# Refining a small helical binder against adenylyl-sulfate kinase

A methionine sat at the heart of the binding site on Helicobacter adenylyl-sulfate kinase, its flexible, oily side chain exposed on a helix. Leucines, isoleucines, a valine and another methionine extended this nonpolar patch, and charged and polar residues lined its rim. The starting design, a 69-residue minibinder, met the site with three helices.

Target sequence: MIRGEFMVIWLMGLAGSGKSTLGRLLYTKLKSEEVDNLVYLDGDEFRKIIGAFGYDKSSRIEVAKKRAMLCEMLSSQGLIVIASSISMFKENYEFNREYIKKYFEVYIQCDMTELKRRNQKGLYSGKVKDVVGLDIEIDNPQADLTLDNREGKLEKNLEILVDFFKSHQ

Starting binder sequence: MSKPLKELIEVVKDFDKAFPSPDPIAKLEAFIAFIKEKIEKNPGDKRLVEFGEKLIALLEEDLEKAKAQ

Here is the predicted structure of the unmutated complex.
Amino acid sequence: MIRGEFMVIWLMGLAGSGKSTLGRLLYTKLKSEEVDNLVYLDGDEFRKIIGAFGYDKSSRIEVAKKRAMLCEMLSSQGLIVIASSISMFKENYEFNREYIKKYFEVYIQCDMTELKRRNQKGLYSGKVKDVVGLDIEIDNPQADLTLDNREGKLEKNLEILVDFFKSHQ
Amino acid sequence: MSKPLKELIEVVKDFDKAFPSPDPIAKLEAFIAFIKEKIEKNPGDKRLVEFGEKLIALLEEDLEKAKAQ
């Protein structure tokens, strides 16, 4: 078993972009390579523990700040933290870079045409409000890595993400 | 790997197992208590104390809102 150097890998993207899929695949891949100080922080599970069920912009900003604080606490204990977030707002990007000591931001990009085609959880049907990227404008991220996760790119993007992780070890 | 680190990993791996109460208020109280215990056992770890206390403050605000319902 190998202990990697602590860090936070923050995967962000719109609903349906594949950010959680890539996060779980990265976790599984690194565990298979015997990295043992690794955790995946799931956004839906986190919302349950803190009782956060608001989905308007201000609620999303606050949830993402709390997630970032937990990520820093965990990484301060020597953990490699993989986290996913839908909050694509300047306030969150700035907060994370200021307060997370070893922070790597990855934007999982997928254009709106493809997201509407996927229509994950019915979110792009026009019947759901507070959808980030549709009802709530995002701020352009200046991520450390951007991955175009259109159809067919998942395996290549995972390879790039693994190489990105290793380059910062 | 140290036993405290293994225990931390197991908590994050499955929050429902770590904090099993069906009552959302009790679950949040248990999570806050967990963070407080980590700080208490590691008072010289300045990053843990600083970020743990900031997180507790935000969560205690959430707890007070939930109790006022």
């Amino acid at each position: 078993m190998i202990r990697g150097e602590f860090m936070v890998i923050w995967l962000m993207g719109l609903a349906g972009s594949g950010k959680s899929t890539l996060g779980r695949l990265l976790y599984t891949k690194l565990k298979s390579e015997e990295v043992d100080n690794l955790v995946y922080l799931d956004g839906d599970e986190f919302r349950k523990i803190i009782g956060a069920f608001g989905y308007d912009k201000s609620s999303r900003i606050e949830v993402a700040k709390k997630r970032a604080m937990l990520c820093e606490m965990l990484s301060s204990q020597g953990l490699i933290v993989i986290a996913s977030s839908i909050s694509m707002f300047k306030e969150n990007y700035e907060f994370n870079r200021e307060y997370i000591k070893k922070y790597f931001e990855v934007y999982i990009q997928c254009d709106m045409t493809e997201l509407k085609r996927r229509n994950q959880k019915g979110l792009y049907s026009g019947k759901v409000k507070d959808v980030v990227g549709l009802d709530i404008e995002i701020d352009n991220p200046q991520a450390d890595l951007t991955l175009d996760n259109r159809e067919g790119k998942l395996e290549k993007n995972l390879e790039i993400l693994v190489d990105f992780f290793k380059s910062h070890q | 790997m140290s036993k405290p680190l293994k225990e931390l990993i197991e908590v994050v791996k499955d929050f429902d197992k770590a904090f099993p109460s069906p009552d959302p208020i009790a679950k949040l109280e248990a999570f806050i208590a967990f963070i407080k215990e980590k700080i208490e056992k590691n008072p010289g770890d300045k990053r843990l104390v600083e970020f743990g206390e900031k997180l507790i403050a935000l969560l205690e605000e959430d707890l007070e809102k939930a109790k006022a319902q």

Each round made one mutation in the parent, meaning the best binder up to that point, and compared the two. All structures and outcomes came from computer prediction, and none was measured in a laboratory.

## Round 1: Arg47 to Ile

Arg47, in the binder's third helix, formed a salt bridge with target Glu72 and touched Ser76 and the like-charged Lys101. With Ile in its place, the binder was predicted to fall far short of the parent. Ile47 only grazed target Gln77, and the binder shifted. A short, uncharged side chain could not pair with Glu72, which probably explained much of the loss.

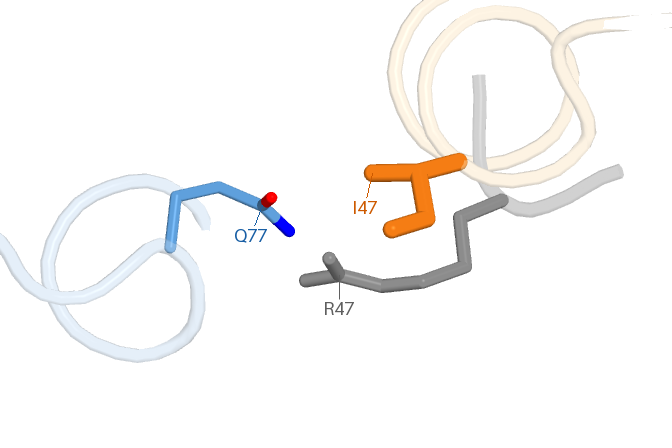
Arg47 to Ile near target Gln77, with the old side chain in gray, the new one in orange and target residues in blue. These views use one predicted model apiece and draw its polar contacts as dashes; the discussion ignores those that don't recur across predictions.

## Round 2: Lys54 to Ser

Lys54, further along the third helix, rested against target Met69. For the Ser variant, predicted binding stayed about the same, and the parent was kept. The binder shifted and Ser54 met target Met73 instead, suggesting that the long lysine was dispensable.

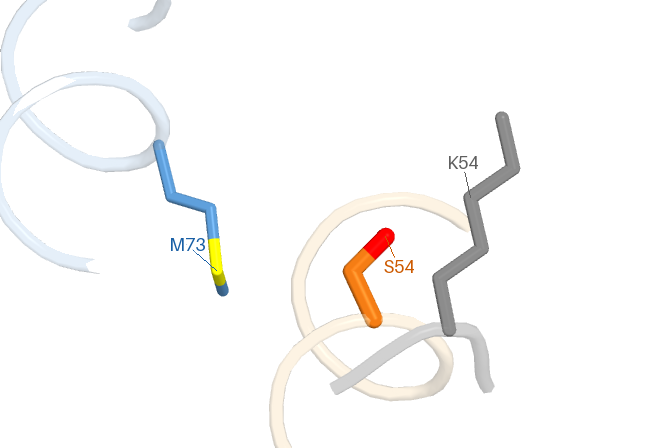
Lys54 to Ser, shown with target Met73.

## Round 3: Leu55 to Phe

Leu55, in the middle of the third helix, nestled against target Lys66, Met69 and Leu70. Binding was modelled for Phe here, and the mutation hurt it. The ring touched target Ile49, Leu70 and Met73 in a shifted pose. Although still hydrophobic, it apparently fitted the space less well than leucine.

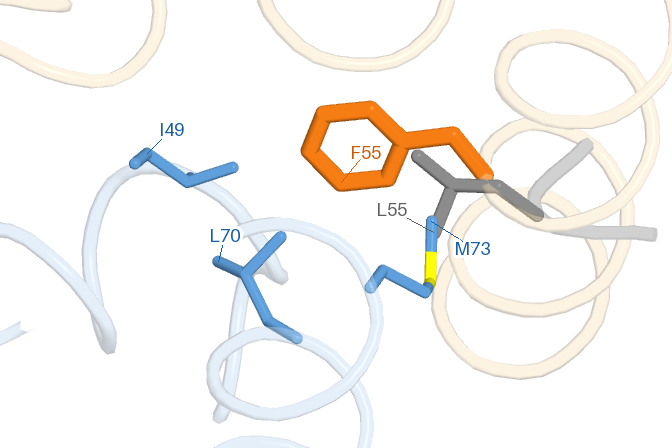
Leu55 to Phe, shown with target Ile49, Leu70 and Met73.

## Round 4: Ile9 to Thr

Ile9, in the binder's first helix, lay on the target's strand residues Val39 and Leu79. With Thr in place, the binder was predicted to underperform the parent badly. Thr9 touched target Leu74 instead, and binder Val12 lost its hold on target Val39. Threonine retained the branched shape but was smaller and more polar, probably a poor match for these oily neighbors.

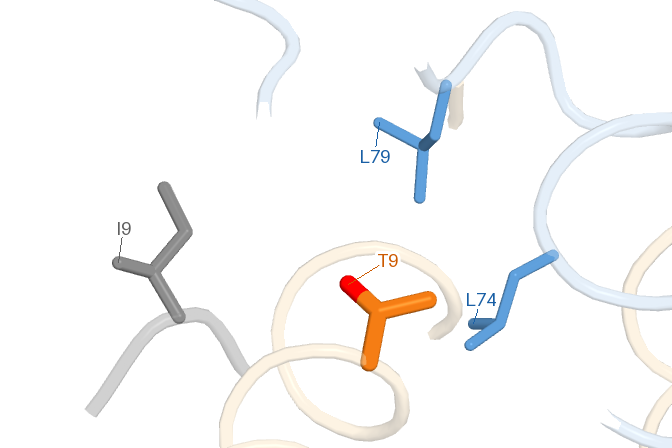
Ile9 to Thr, shown with target Leu74 and Leu79.

## Round 5: Leu55 to Asn

The binder's Leu55, seated against target Lys66, Met69 and Leu70, was next changed to Asn. For this variant, predicted binding deteriorated sharply. The complex could not be modelled reliably, so no new contacts could be read from it. Asparagine is close to leucine in size, but burying its amide in a nonpolar patch would likely be costly.

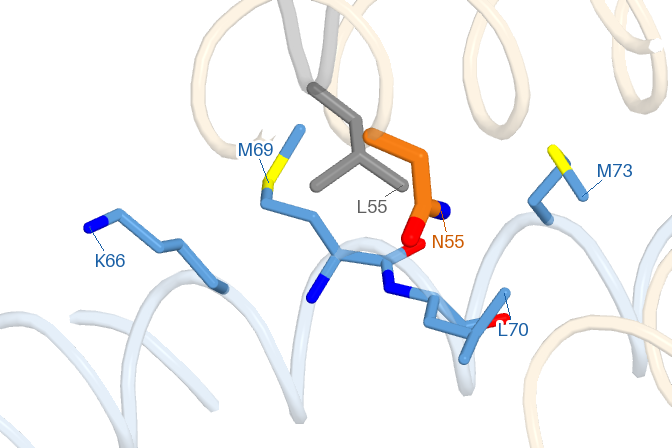
Leu55 to Asn, laid onto the parent's pose beside target Lys66, Met69, Leu70 and Met73.

## Round 6: Phe51 to Leu

Phe51, in the binder's third helix, spread its ring across target Met69, Glu72 and Tyr99. Binding was computed for Leu at this position and came out weaker. Leu51 reached only target Met73, and the pose shifted. The broad ring seemed to span a surface that a smaller aliphatic group could not cover.

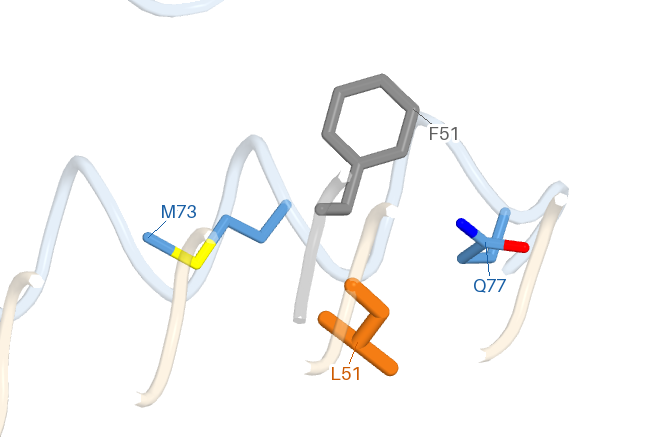
Phe51 to Leu, shown with target Met73 and Gln77.

## Round 7: Leu48 to Ala

Leu48, near the start of the binder's third helix, pressed against target Met73 and Gln77. With Ala in place, the binder was predicted to outperform the parent, and this variant became the new parent.

Ala48 only brushed target Met73, Ser76 and Gln77, but the second helix gained contacts: binder Leu28 reached target Ile50, and binder Phe31 reached Phe46 and Ile50. Binder Arg47 no longer sat close to the positive charge of target Lys101, while binder Asp45 lost a hydrogen bond to target Gln77. Trimming the side chain may have let the binder settle more snugly elsewhere.

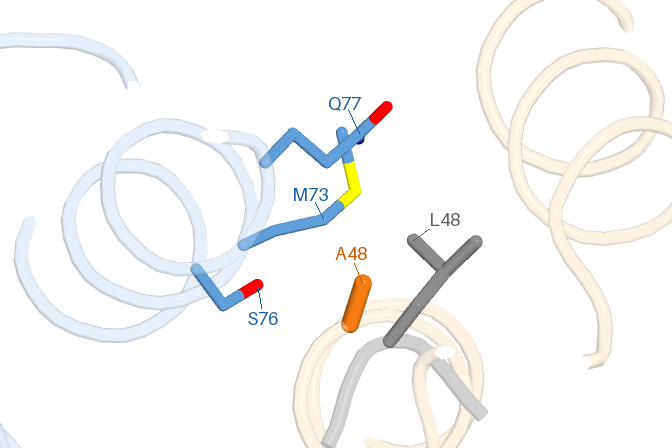
Leu48 to Ala, shown with target Met73, Ser76 and Gln77.

## Round 8: Leu8 to Arg

Leu8, in the binder's first helix, was tucked against target Leu74, Gln77 and Leu79. For the Arg variant, predicted binding declined. Arg8 found no stable partner, and binder Val12 lost touch with target Leu74. A charged group probably had little to gain between the target's leucines.

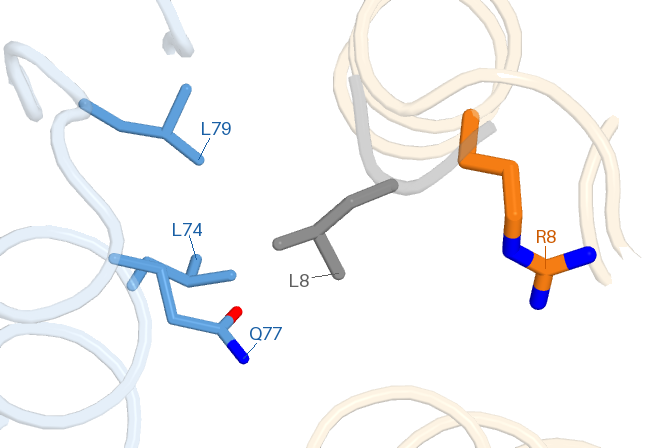
Leu8 to Arg, shown with target Leu74, Gln77 and Leu79.

## Round 9: Leu8 to Lys

The same binder leucine, with its contacts to target Leu74, Gln77 and Leu79, was changed to Lys. Binding was again modelled, and this mutation also weakened it. Lys8 made no lasting contact, and binder Ile9 came away from target Val39. The long carbon stems of lysine and arginine apparently could not stand in for a compact hydrophobic group.

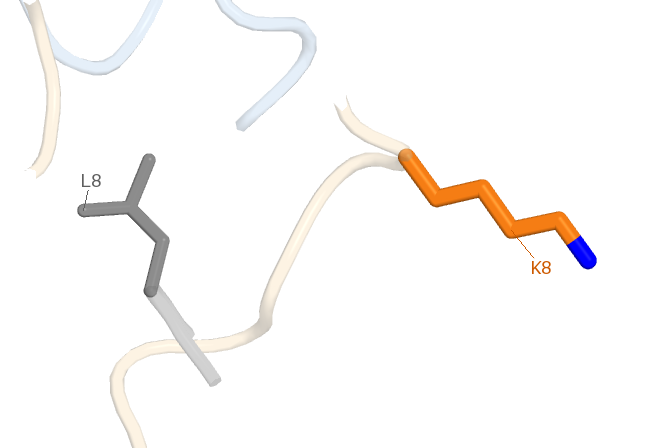
Leu8 to Lys, with no target residue close enough to be drawn.

## Round 10: Phe15 to Leu

Phe15, in the loop after the binder's first helix, leaned on target Leu41 and Glu45. With Leu in place, the binder was predicted to match the parent, which was retained. Leu15 kept the Glu45 contact and exchanged target Leu41 for Ile49. An aromatic ring seemed unnecessary when another sizeable nonpolar group took over.

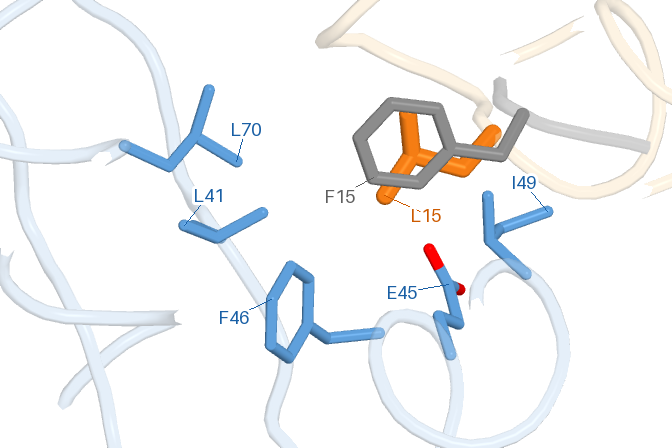
Phe15 to Leu, shown with target Leu41, Glu45, Phe46, Ile49 and Leu70.

## Round 11: Met1 to Ile

Met1, at the binder's N-terminus, touched the target's loop residues Asp36 and Asn37. For the Ile variant, predicted binding was essentially unchanged, so Met1 stayed. Ile1 touched only Asp36, suggesting that the Asn37 contact at this polar edge contributed little.

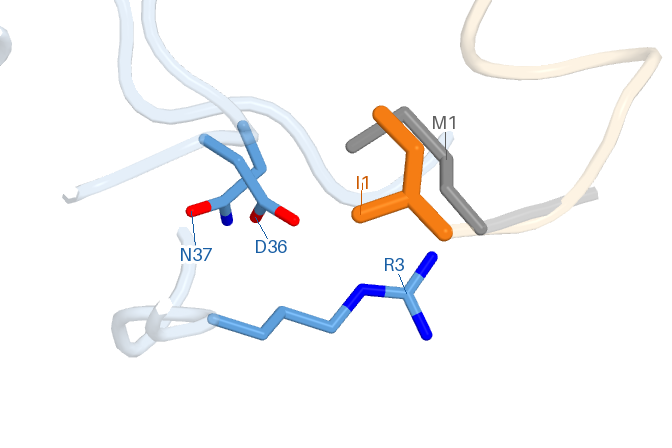
Met1 to Ile, shown with target Arg3, Asp36 and Asn37.

## Round 12: Phe15 to Gln

The binder's Phe15, resting on target Leu41 and Glu45, was this time changed to Gln. Binding was computed for the mutation and suffered greatly. Gln15 touched only target Ile49, and the parent's salt bridge between binder Asp16 and target Lys48 disappeared. Since leucine had been tolerated, the likely problem was glutamine's polarity.

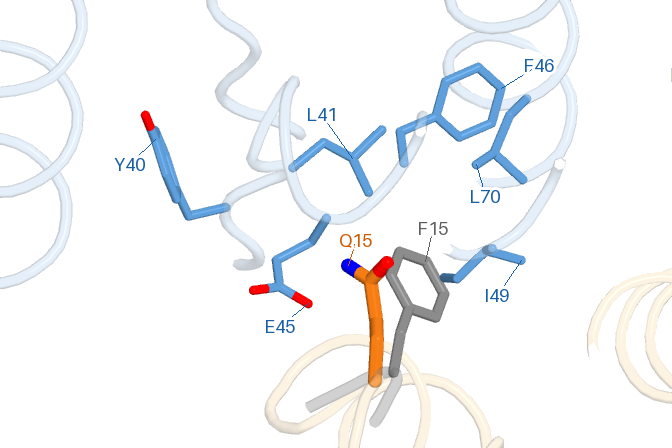
Phe15 to Gln, shown with target Tyr40, Leu41, Glu45, Phe46, Ile49 and Leu70.

## Round 13: Ala48 to Ile

The binder's Ala48 made only glancing contact with target Met73, Ser76 and Gln77. With Ile in place, the binder was predicted to perform far worse than the parent.

Ile48 sat firmly against Met73 and Gln77, much as leucine had. However, binder Phe31 lost target Phe46 and Ile50, the bridge from binder Asp16 to target Lys48 broke, and binder Arg47 again approached target Lys101. Bulk here seemed to buy local contact at the expense of the wider fit.

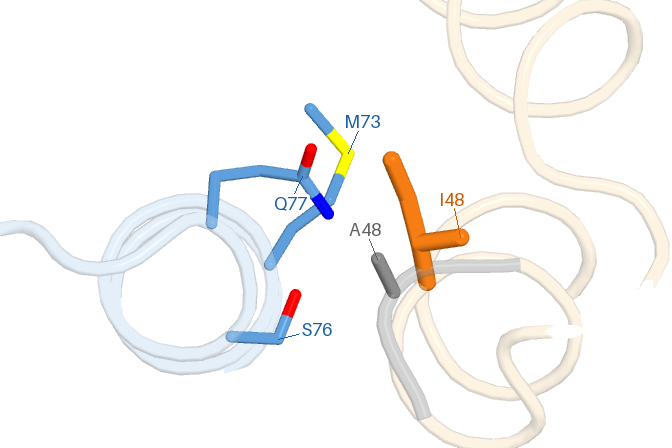
Ala48 to Ile, shown with target Met73, Ser76 and Gln77.

## Round 14: Leu55 to Ala

Binder Leu55 still filled the space beside target Lys66, Met69 and Leu70. For the Ala variant, predicted binding fell steeply. The binder adopted a different pose, in which Ala55 just skimmed target Met73. A methyl group was probably too small to anchor this part of the helix.

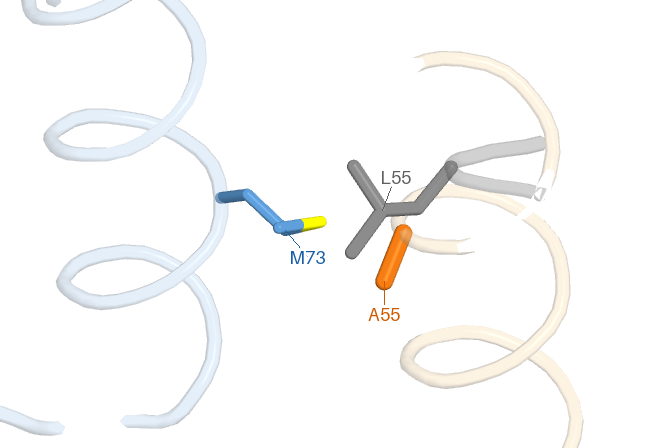
Leu55 to Ala, shown with target Met73.

## Round 15: Val12 to Ala

Val12, late in the binder's first helix, contacted target Val39 and Leu74. Binding was modelled for Ala at this position and came out much weaker. Ala12 kept Val39 but no longer reached Leu74, and binder Asp16 lost its salt bridge to target Lys48. Removing valine's branches probably left a gap in the hydrophobic packing.

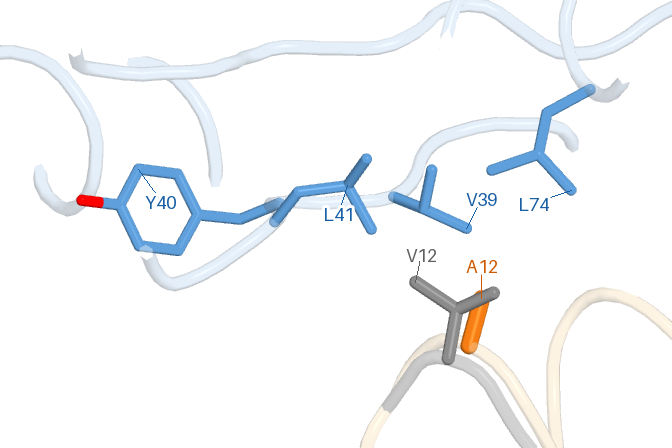
Val12 to Ala, shown with target Val39, Tyr40, Leu41 and Leu74.

## Round 16: Leu55 to His

Histidine was next to replace binder Leu55 opposite target Lys66, Met69 and Leu70. With His in place, the binder was predicted to trail the parent by a wide margin. No dependable arrangement of the complex emerged. A flat, polar ring plausibly suited neither the shape nor the chemistry of this spot.

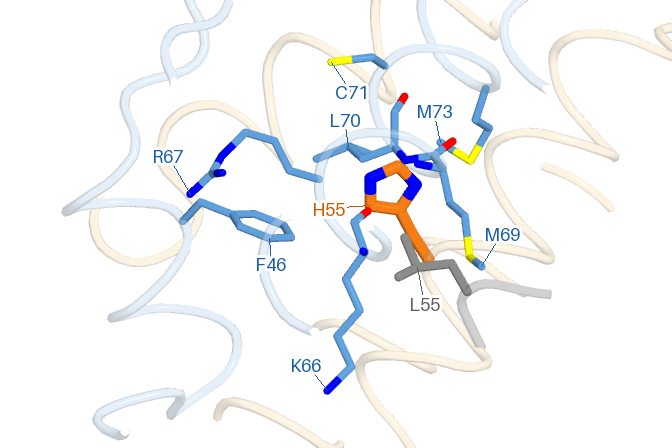
Leu55 to His, laid onto the parent's pose near target Lys66, Met69, Leu70 and Met73.

## Round 17: Asp45 to Gln

Asp45, in the loop before the binder's third helix, touched target Ser76 in the parent. For the Gln variant, predicted binding improved, and the mutation was carried forward alongside Ala48.

Gln45 lay against target Gln77. Binder Leu5, Arg47 and Phe51 gained packing with target Gln77, Glu72 and Met73, respectively, although binder Phe31 lost target Phe46. A longer, neutral side chain may have suited this uncharged polar rim better than a carboxylate.

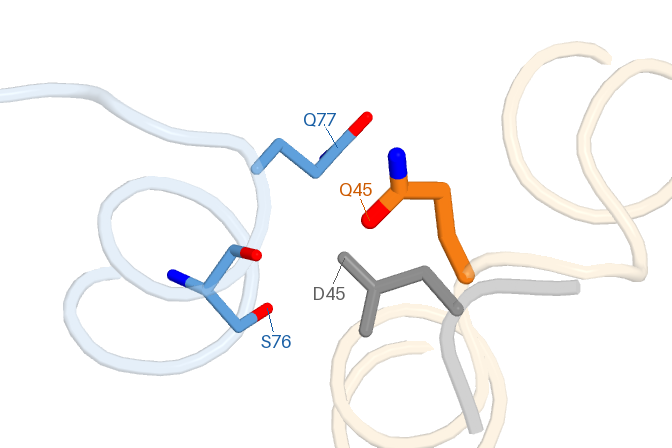
Asp45 to Gln, shown with target Ser76 and Gln77.

## Round 18: Leu55 to Trp

In the new parent, Leu55 remained against target Lys66, Met69 and Leu70. Binding was computed for Trp here, and the mutation severely impaired it. The binder's placement was too uncertain to assign contacts. The double ring was probably too large for a space that had already favored leucine over phenylalanine.

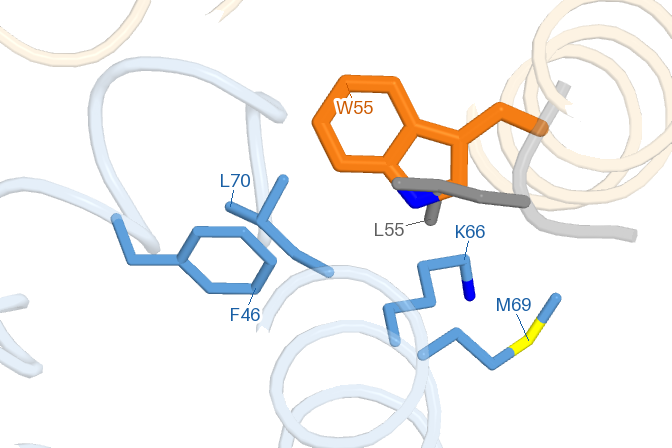
Leu55 to Trp, shown with target Phe46, Lys66, Met69 and Leu70.

## Round 19: Leu5 to Lys

Leu5, early in the binder's first helix, covered target Gln77 and Leu79. With Lys in place, the binder was predicted to underperform the parent. Lys5 formed a hydrogen bond to the backbone of target Gln77 but brought its positive charge near target Arg3. That bond apparently did not repay the repulsion and lost packing.

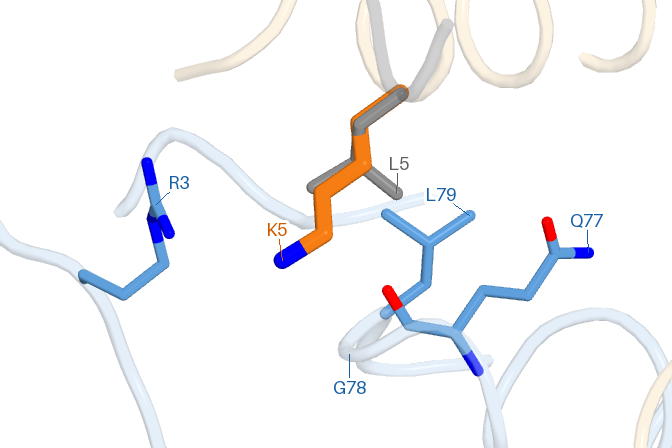
Leu5 to Lys, shown with target Arg3, Gln77, Gly78 and Leu79.

## The final design

The best design came from round 17 and carried two mutations, Leu48 to Ala and Asp45 to Gln. Its interface was modelled with confidence, and its predicted binding was far better than that of the starting design.

Final binder sequence: MSKPLKELIEVVKDFDKAFPSPDPIAKLEAFIAFIKEKIEKNPGQKRAVEFGEKLIALLEEDLEKAKAQ

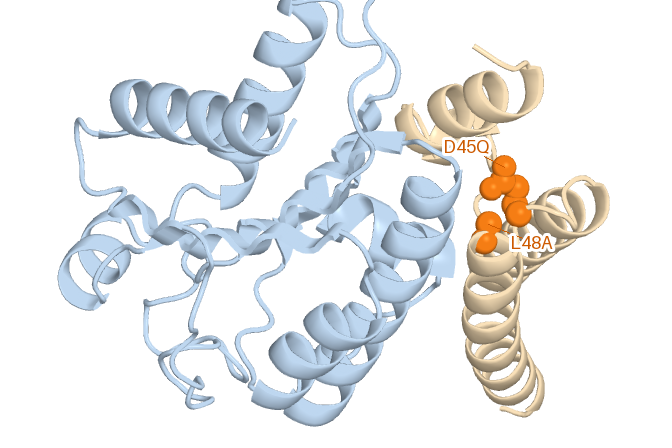
The final complex, with the target in pale blue, the binder in pale orange and the mutated side chains as orange spheres.

## What this target wanted from a binder

The predictions favored well-fitted hydrophobic side chains across the core. Binder Leu5, Leu8, Ile9 and Val12 covered the patch around target Val39, Leu74 and Leu79, and the charged, polar or smaller replacements tried there all lost ground. Binder position 15 accepted Phe or Leu, but not Gln. On the third helix, Phe51 was preferred over Leu opposite target Met69 and Tyr99, and Leu55 beat every smaller, polar or aromatic alternative tested.

At the rim, the predictions favored binder Arg47 paired with target Glu72, neutral Gln45 beside target Gln77, and a small residue at binder position 48. Binder positions 1 and 54 each tolerated the one change tried. The features to avoid were bulk at position 48, gaps or polar groups in the core, and positive charge on the first helix where it faced the target's leucines and Arg3.